# Design review: a nanobody against a methylation subunit

The target was the methylation subunit of a type II restriction-modification system from Gammaproteobacteria, possibly a single domain of it.

Target sequence: MATIVNTKLGEHRGKKRVWLEGQKLLREGYYPGMKYDLELKDSQVVLRVKEEGKFTISKRERNGRVSPIIDLTVQELATVFDGVEMLRVFIRNGAIVISAHHQQERVIERVNRLISKLENGESLSVCSLFHGGA

Starting nanobody (VHH): QVQLQESGGGLEQPGGSLRLSCATSGVISSIFGMGWYRQAPGKQRELVATFNSRGITFYADFVEGRFTISRDNAKNTVYLQMNGLRPEDTAVYYCHAIAWDSLLDDGLSYWGQGTQVTVSS

Predicted starting complex, target first:
């Protein structure tokens, strides 16, 4: 099983950035201090936990609380995700798979949900078809 | 709340063995995972080994197969079996747990008091 997160491909000082944190990481077994490597697979960036990994899951600690943090600003993000605004992230035990979530795919998913509502006799909102954001 | 109590530290010779124990009490059903950290004088606390509620273990690369983390659910106790001890393993070893929190996205962090491991040359 996996936790699925849709998030914006970020930018920090001109570099593309992926930021993941919080209990969703803890729930899937990603804790501070664990190491991981990055792999490229057909327009995906895959994080794999490894004892000799190049990268380390960092943390934010405050007031007896802890959040693991995965903060990526590596060159691979700009190469793999050229022209991408949104990401779909699958957080799995042992691996995190980061893929582009293209706007056209998001529109198609929205249209399919509306078609399903029509087939079930539900009301239709025309604004939903043309509003491209949230 | 979760309470953690370490034991089993001591003085050992290079190549020797120790088994650290961490007894857990309180609301243990809320724990996402537990692990061992260590801190040598003048250094930052560093991860040694963890396991999580999904049954996955992780070891730091310096462990090199010498340490094994395990759990006795009946006793609510986590162990760190340390074999092939080296002088550089000298540190205070801390048991750590991260628990679920309903209020914030951060986990609740619990630490034991620490147990000293000293490996003489």
């Amino acid at each position: 099983m996996a936790t699925i997160v849709n998030t914006k491909l970020g930018e920090h000082r001109g570099k593309k950035r992926v930021w993941l944190e919080g209990q969703k990481l803890l729930r899937e077994g990603y804790y501070p201090g664990m190491k991981y490597d990055l792999e490229l697979k057909d327009s995906q960036v895959v994080l794999r936990v490894k004892e000799e990994g190049k990268f380390t899951i960092s943390k934010r600690e405050r007031n007896g609380r802890v959040s693991p943090i995965i903060d990526l600003t590596v060159q691979e993000l700009a190469t793999v995700f050229d022209g991408v605004e949104m990401l779909r992230v699958f957080i799995r035990n042992g691996a995190i798979v980061i893929s582009a979530h293209h706007q056209q795919e998001r529109v198609i998913e929205r249209v399919n949900r509306l078609i399903s509502k029509l087939e079930n006799g539900e009301s239709l909102s025309v604004c939903s078809l043309f509003h491209g954001g949230a | 709340q979760v309470q953690l109590q370490e034991s089993g530290g001591g003085l050992e010779q290079p190549g020797g063995s120790l088994r650290l124990s961490c007894a857990t009490s309180g609301v243990i059903s809320s724990i996402f995972g537990m692990g061992w950290y260590r801190q040598a004088p003048g250094k930052q606390r560093e991860l040694v080994a963890t396991f999580n509620s999904r049954g996955i273990t992780f070891y730091a690369d310096f462990v090199e197969g010498r340490f094994t983390i395990s759990r006795d659910n009946a006793k609510n106790t986590v162990y760190l079996q340390m074999n092939g001890l080296r002088p550089e393993d000298t540190a205070v070893y801390y048991c750590h747990a991260i628990a679920w929190d309903s209020l914030l996205d951060d986990g609740l962090s619990y630490w034991g008091q620490g147990t000293q491991v000293t490996v003489s040359s």

At the starting site, the binder's CDR1 lay against target Q23, L26, R27 and Y31. CDR2 reached target E28, N93 and a patch around M34, while CDR3 ran past target Q23, V66 and the basic group of R60, R62 and R65.

Numbering is sequential along each chain and follows no antibody scheme. All structures and binding effects were computed with a model rather than measured.

## Round 1: L104->S

Provided L104->S was present in CDR3, the binder's hold was predicted to tighten, and this became the working design. Serine kept the backbone hydrogen bond to target Q23 but gave up leucine's packing against target R65. Binder W100 and D106 both gained hydrogen bonds to Q23, suggesting that the smaller side chain let the loop settle around it.

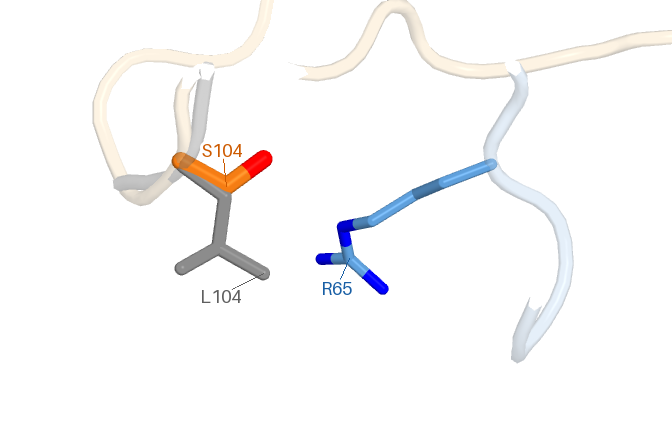
L104->S beside target R65, with the old side chain gray, the new one orange and the target blue. The close-ups each come from a single predicted structure, whose polar contacts are dashed; a bond that most other predictions lack is treated as absent in the text.

## Round 2: F58->N

On the matter of F58->N in CDR2, predicted binding was essentially unaffected, and the working design kept F58. The ring had rested on target M34, K35, V49, K50 and E51. Asparagine retained only M34 but hydrogen-bonded to the backbone of target G33, while the backbone of binder Y59 bonded to target K35. These polar contacts may have offset the lost packing.

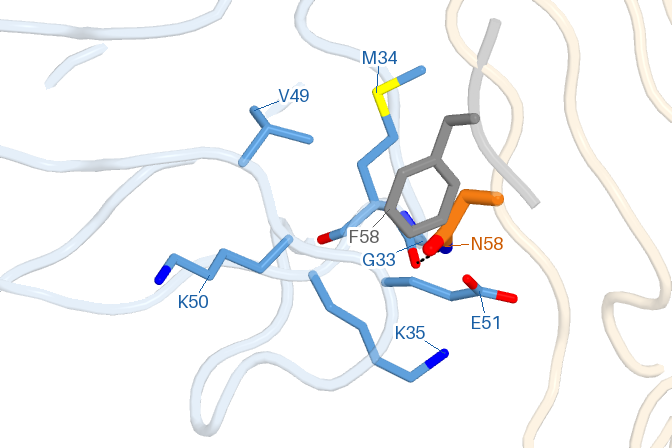
F58->N among target G33, M34, K35, V49, K50 and E51.

## Round 3: T50->P and D105->G

As I read it, T50->P in CDR2 with D105->G in CDR3 was a large loss for predicted binding. T50 had touched target Y31, and D105 had held target Q23 through both backbone and side chain. The variant could not be placed reliably. Proline restricts the backbone, whereas glycine loosens it and removes a bonding side chain, so either could have been responsible.

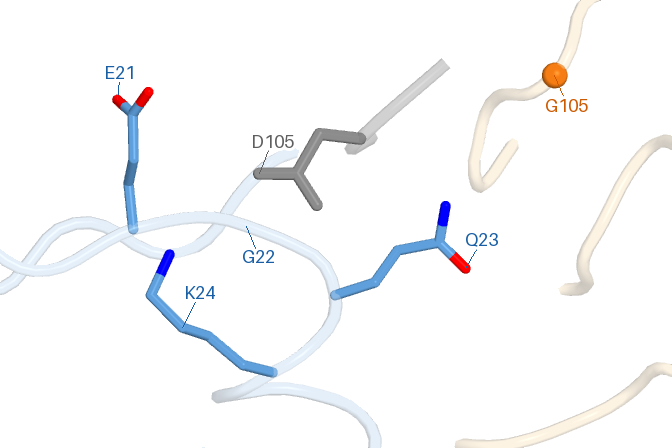
D105->G laid onto the earlier pose, near target E21, G22, Q23 and K24.

## Round 4: L108->T and S109->Y

With L108->T and S109->Y in CDR3, the modelled hold loosened sharply. L108 had leaned on target R65, while S109 met target V66 and formed a backbone hydrogen bond with target G64. No dependable complex emerged. Threonine may have offered too little nonpolar surface, or tyrosine too much bulk.

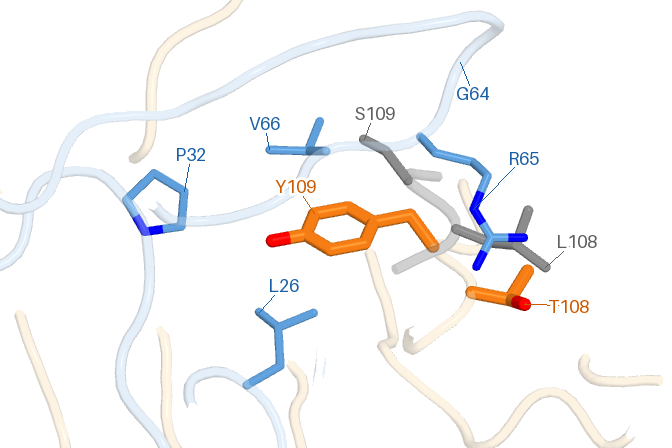
L108->T and S109->Y with target L26, P32, G64, R65 and V66.

## Round 5: F58->L

As for F58->L, predicted binding suffered. Leucine reached only target G33, leaving the patch that the ring had covered, and binder L47 and D105 also lost contacts. Unlike asparagine, leucine had no side-chain hydrogen bond to offer in exchange, which may explain why the more conservative change fared worse.

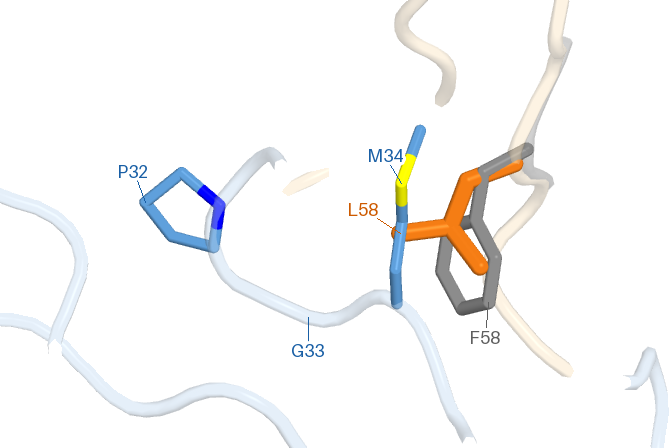
F58->L near target P32, G33 and M34, with the old binder laid onto the new pose.

## Round 6: F32->Y and D106->R

Taken together, F32->Y in CDR1 and D106->R in CDR3 were a heavy predicted loss. F32 had nestled among target Q23, L26, R27 and Y31, and D106 had formed salt bridges with target R60 and R62. The model found no convincing arrangement afterward. An arginine facing those arginines was probably repelled, although the added hydroxyl at 32 could also have mattered.

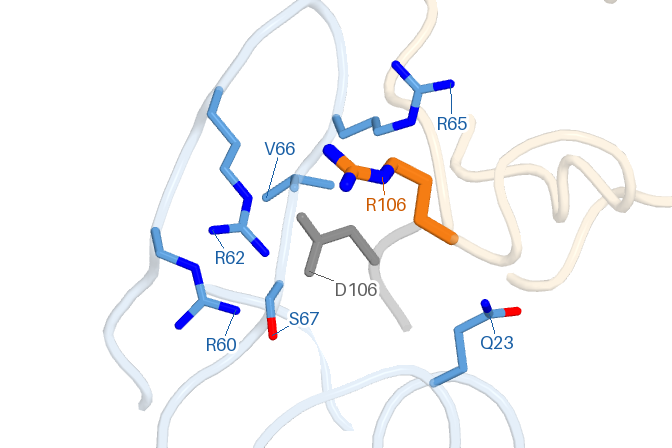
D106->R laid onto the earlier pose, among target Q23, R60, R62 and R65.

## Round 7: D101->K

Once D101->K was present in CDR3, the predicted hold weakened greatly. Aspartate had made a salt bridge with target R65 and a backbone hydrogen bond to target Q23. With lysine, the binder's position became uncertain. The charge reversal plausibly turned attraction to R65 into repulsion.

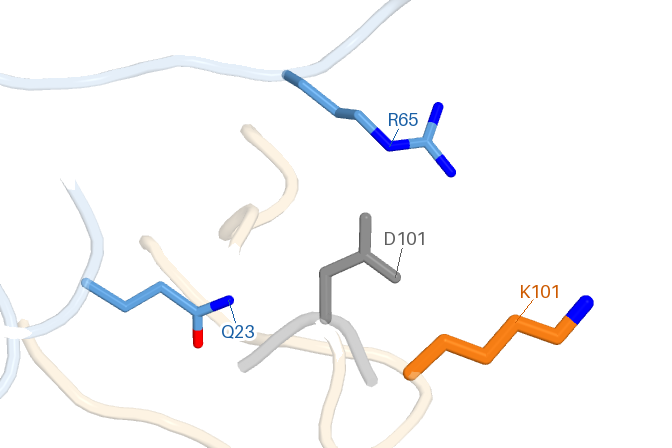
D101->K laid onto the earlier pose, beside target Q23 and R65.

## Round 8: F58->I

In the case of F58->I, computed binding declined. Isoleucine touched target G33 and M34 but missed K35, V49, K50 and E51, and binder L47 and D105 lost the same contacts as with leucine. Hydrophobicity alone appeared unable to replace the reach of a flat ring.

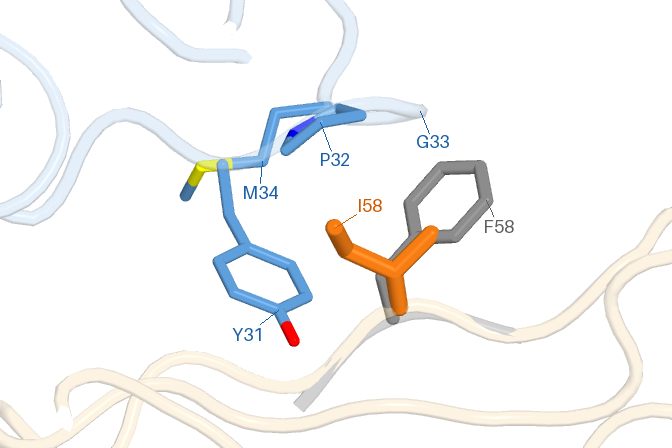
F58->I near target Y31, P32, G33 and M34, with the old binder laid onto the new pose.

## Round 9: D105->I

To my eye, D105->I was a major loss for modelled binding. The change removed a negative charge close to target E21, but also the side chain that hydrogen-bonded to the backbone of target Q23. No trustworthy pose remained. That bond probably outweighed the repulsion, consistent with round 3, where glycine could not have made it either.

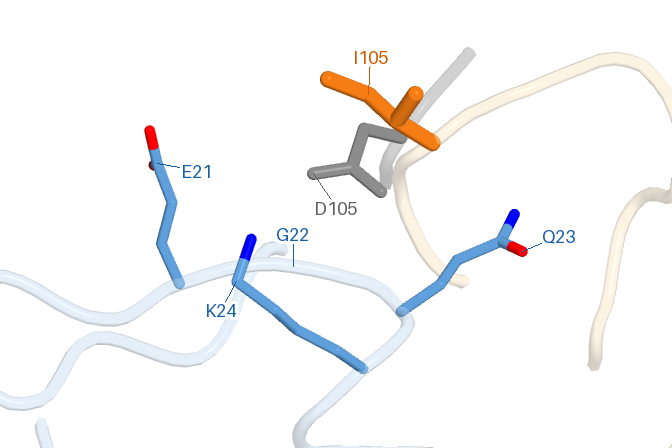
D105->I with target E21, G22, Q23 and K24.

## Round 10: I56->D

With I56->D in CDR2, the hold was predicted to slacken severely. Isoleucine had rested against target N93, whereas aspartate found no stable partner. The binder shifted, and its F32 and N52 lost contact with target Y31. A short, acidic side chain may have been unwelcome on a loop that approached target E28.

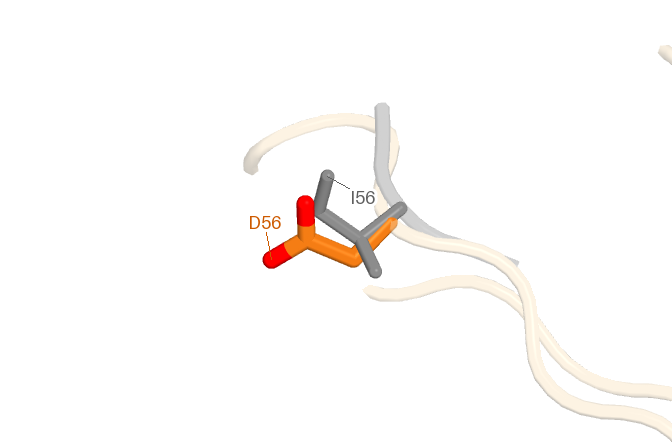
I56->D with the old binder laid onto the new pose and no target residue near enough to draw.

## Round 11: I56->R and Y59->K

On the matter of I56->R and Y59->K in CDR2, predicted binding improved, and both entered the working design. R56 kept the contact with target N93 and extended to G94, while binder L47 gained target M34. K59, like the tyrosine before it, only grazed target E51. Longer reach at 56 or added positive charge near acidic target residues may have helped, but neither change was tested alone.

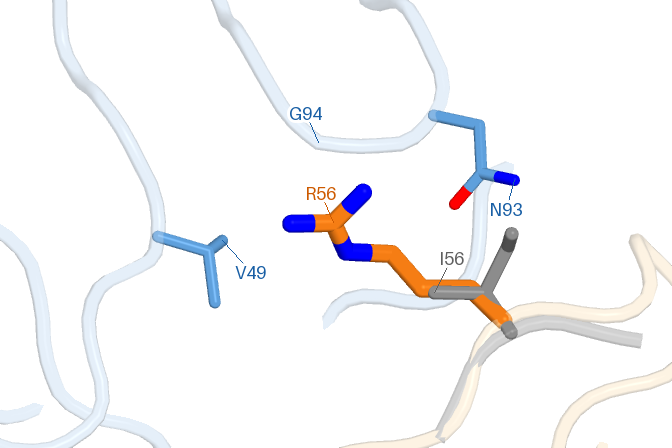
I56->R with target V49, N93 and G94.

## Round 12: F32->L and S109->A

The pair F32->L and S109->A amounted to a predicted loss. Leucine kept target L26 and R27 but lost Q23 and Y31, including the backbone hydrogen bond to Y31. Alanine preserved serine's contacts with target G64 and V66. This pointed toward the missing ring, without isolating it as the cause.

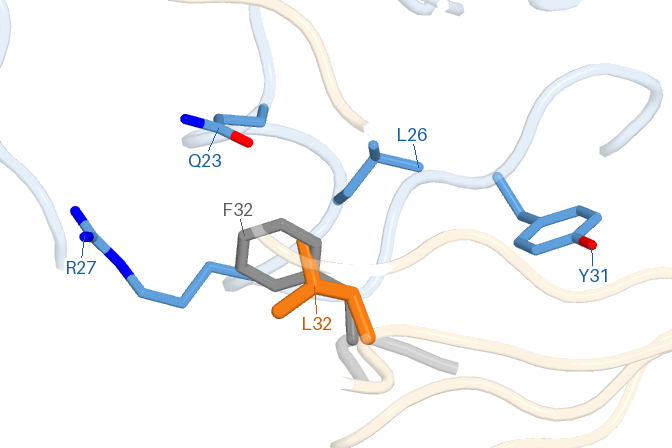
F32->L among target Q23, L26, R27 and Y31.

## Round 13: S104->D

Provided S104->D was present, the modelled hold loosened greatly. Aspartate kept the backbone bond to target Q23 and added packing and a salt bridge with target R65. However, neighboring binder D105 lost its contact with target G22 and its side-chain bond to Q23. Both leucine and aspartate at 104 engaged R65 and fared worse than serine, so that contact may have drawn the loop out of its preferred shape.

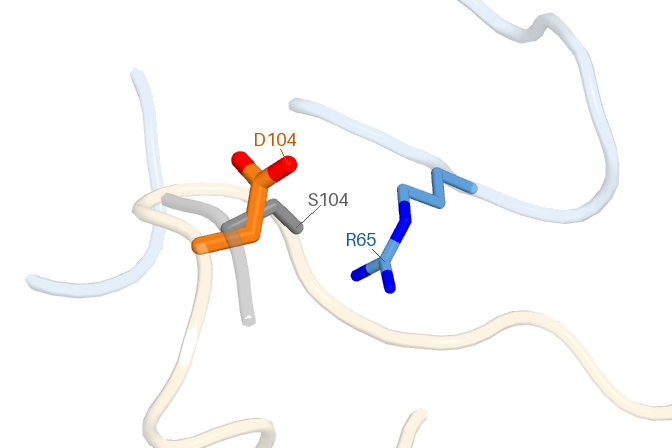
S104->D beside target R65.

## Round 14: F32->Y and G107->E

As for F32->Y with G107->E in CDR3, predicted binding suffered badly. G107 had paired backbone to backbone with target V66, and the variant had no reliable placement. There may have been no room for glutamate so close to that strand. Tyrosine could also have disturbed the packing of F32 between target Q23 and Y31, so its role remained unresolved.

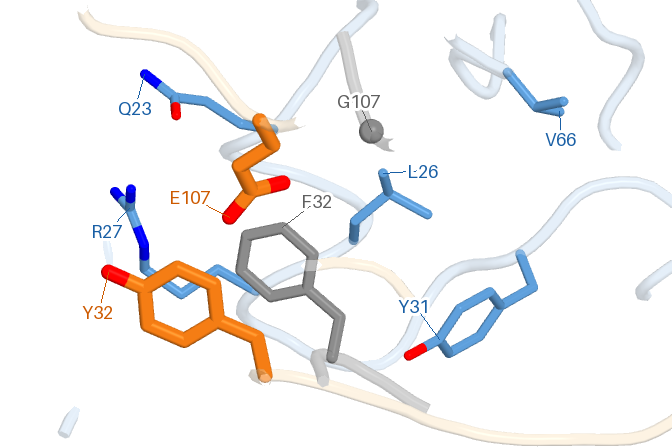
F32->Y and G107->E with target Q23, L26, R27, Y31 and V66.

## Round 15: F32->W and L108->R

As I saw it, F32->W with L108->R was a steep loss for computed binding. The complex was too uncertain to show new contacts. Tryptophan may have crowded the space beside target L26 and Y31, while arginine put a positive charge where leucine had lain against target R65.

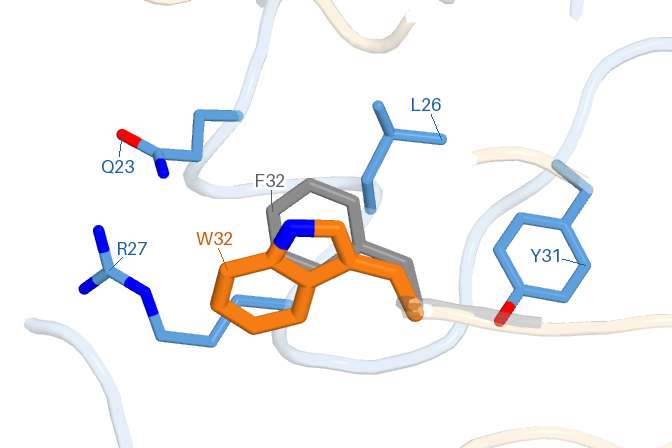
F32->W among target Q23, L26, R27 and Y31.

## Round 16: L108->F

With L108->F in place, the hold was expected to loosen. Phenylalanine met target R65 just as leucine had, so the local contacts did not explain the result. Elsewhere, binder Y37, L47 and R56 lost contacts with target P32, M34 and N93 respectively, while binder N52 and D61 gained polar ones.

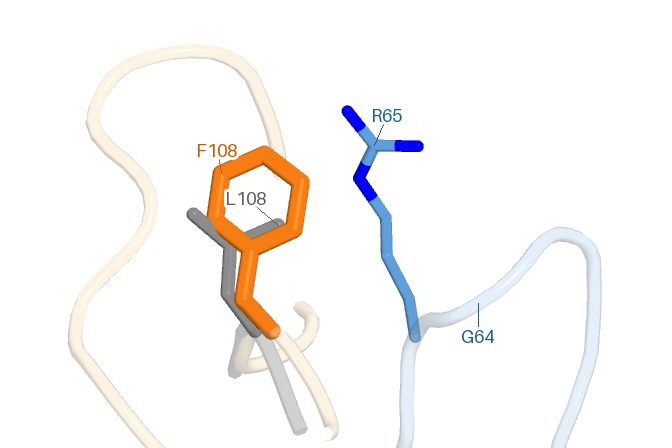
L108->F beside target G64 and R65.

## The resulting design

The best design came from round 11 and carried L104->S, I56->R and Y59->K. It was predicted to bind far better than the start, with a confidently modelled interface.

Final sequence: QVQLQESGGGLEQPGGSLRLSCATSGVISSIFGMGWYRQAPGKQRELVATFNSRGRTFKADFVEGRFTISRDNAKNTVYLQMNGLRPEDTAVYYCHAIAWDSLSDDGLSYWGQGTQVTVSS

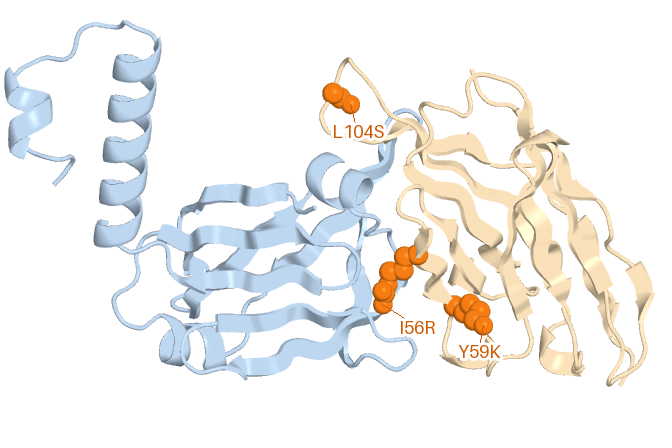
The whole final complex, with the target pale blue, the binder pale orange and the changed side chains as orange spheres.

## What this target wants

The predictions favored a CDR3 that hydrogen-bonded to target Q23 and paired its backbone with target G64 and V66. On the binder, that meant aspartates at 101 and 106 facing the target's arginines, aspartate at 105 for the Q23 backbone, a small neutral serine at 104 and leucine at 108. Glycine at 107 also looked worth keeping, although 106 and 107 were changed only alongside other positions.

Outside CDR3, they favored phenylalanine at 32 against the target helix and Y31, though every alternative there came paired with another change. Position 58 suited phenylalanine, with asparagine about equal, and R56 with K59 was favored as a pair.

The predictions argued against lysine at 101, isoleucine at 105, aspartate at 56 or 104, leucine or isoleucine at 58, and phenylalanine at 108. Even a new salt bridge did not guarantee better modelled binding when contacts around target Q23 were lost with it.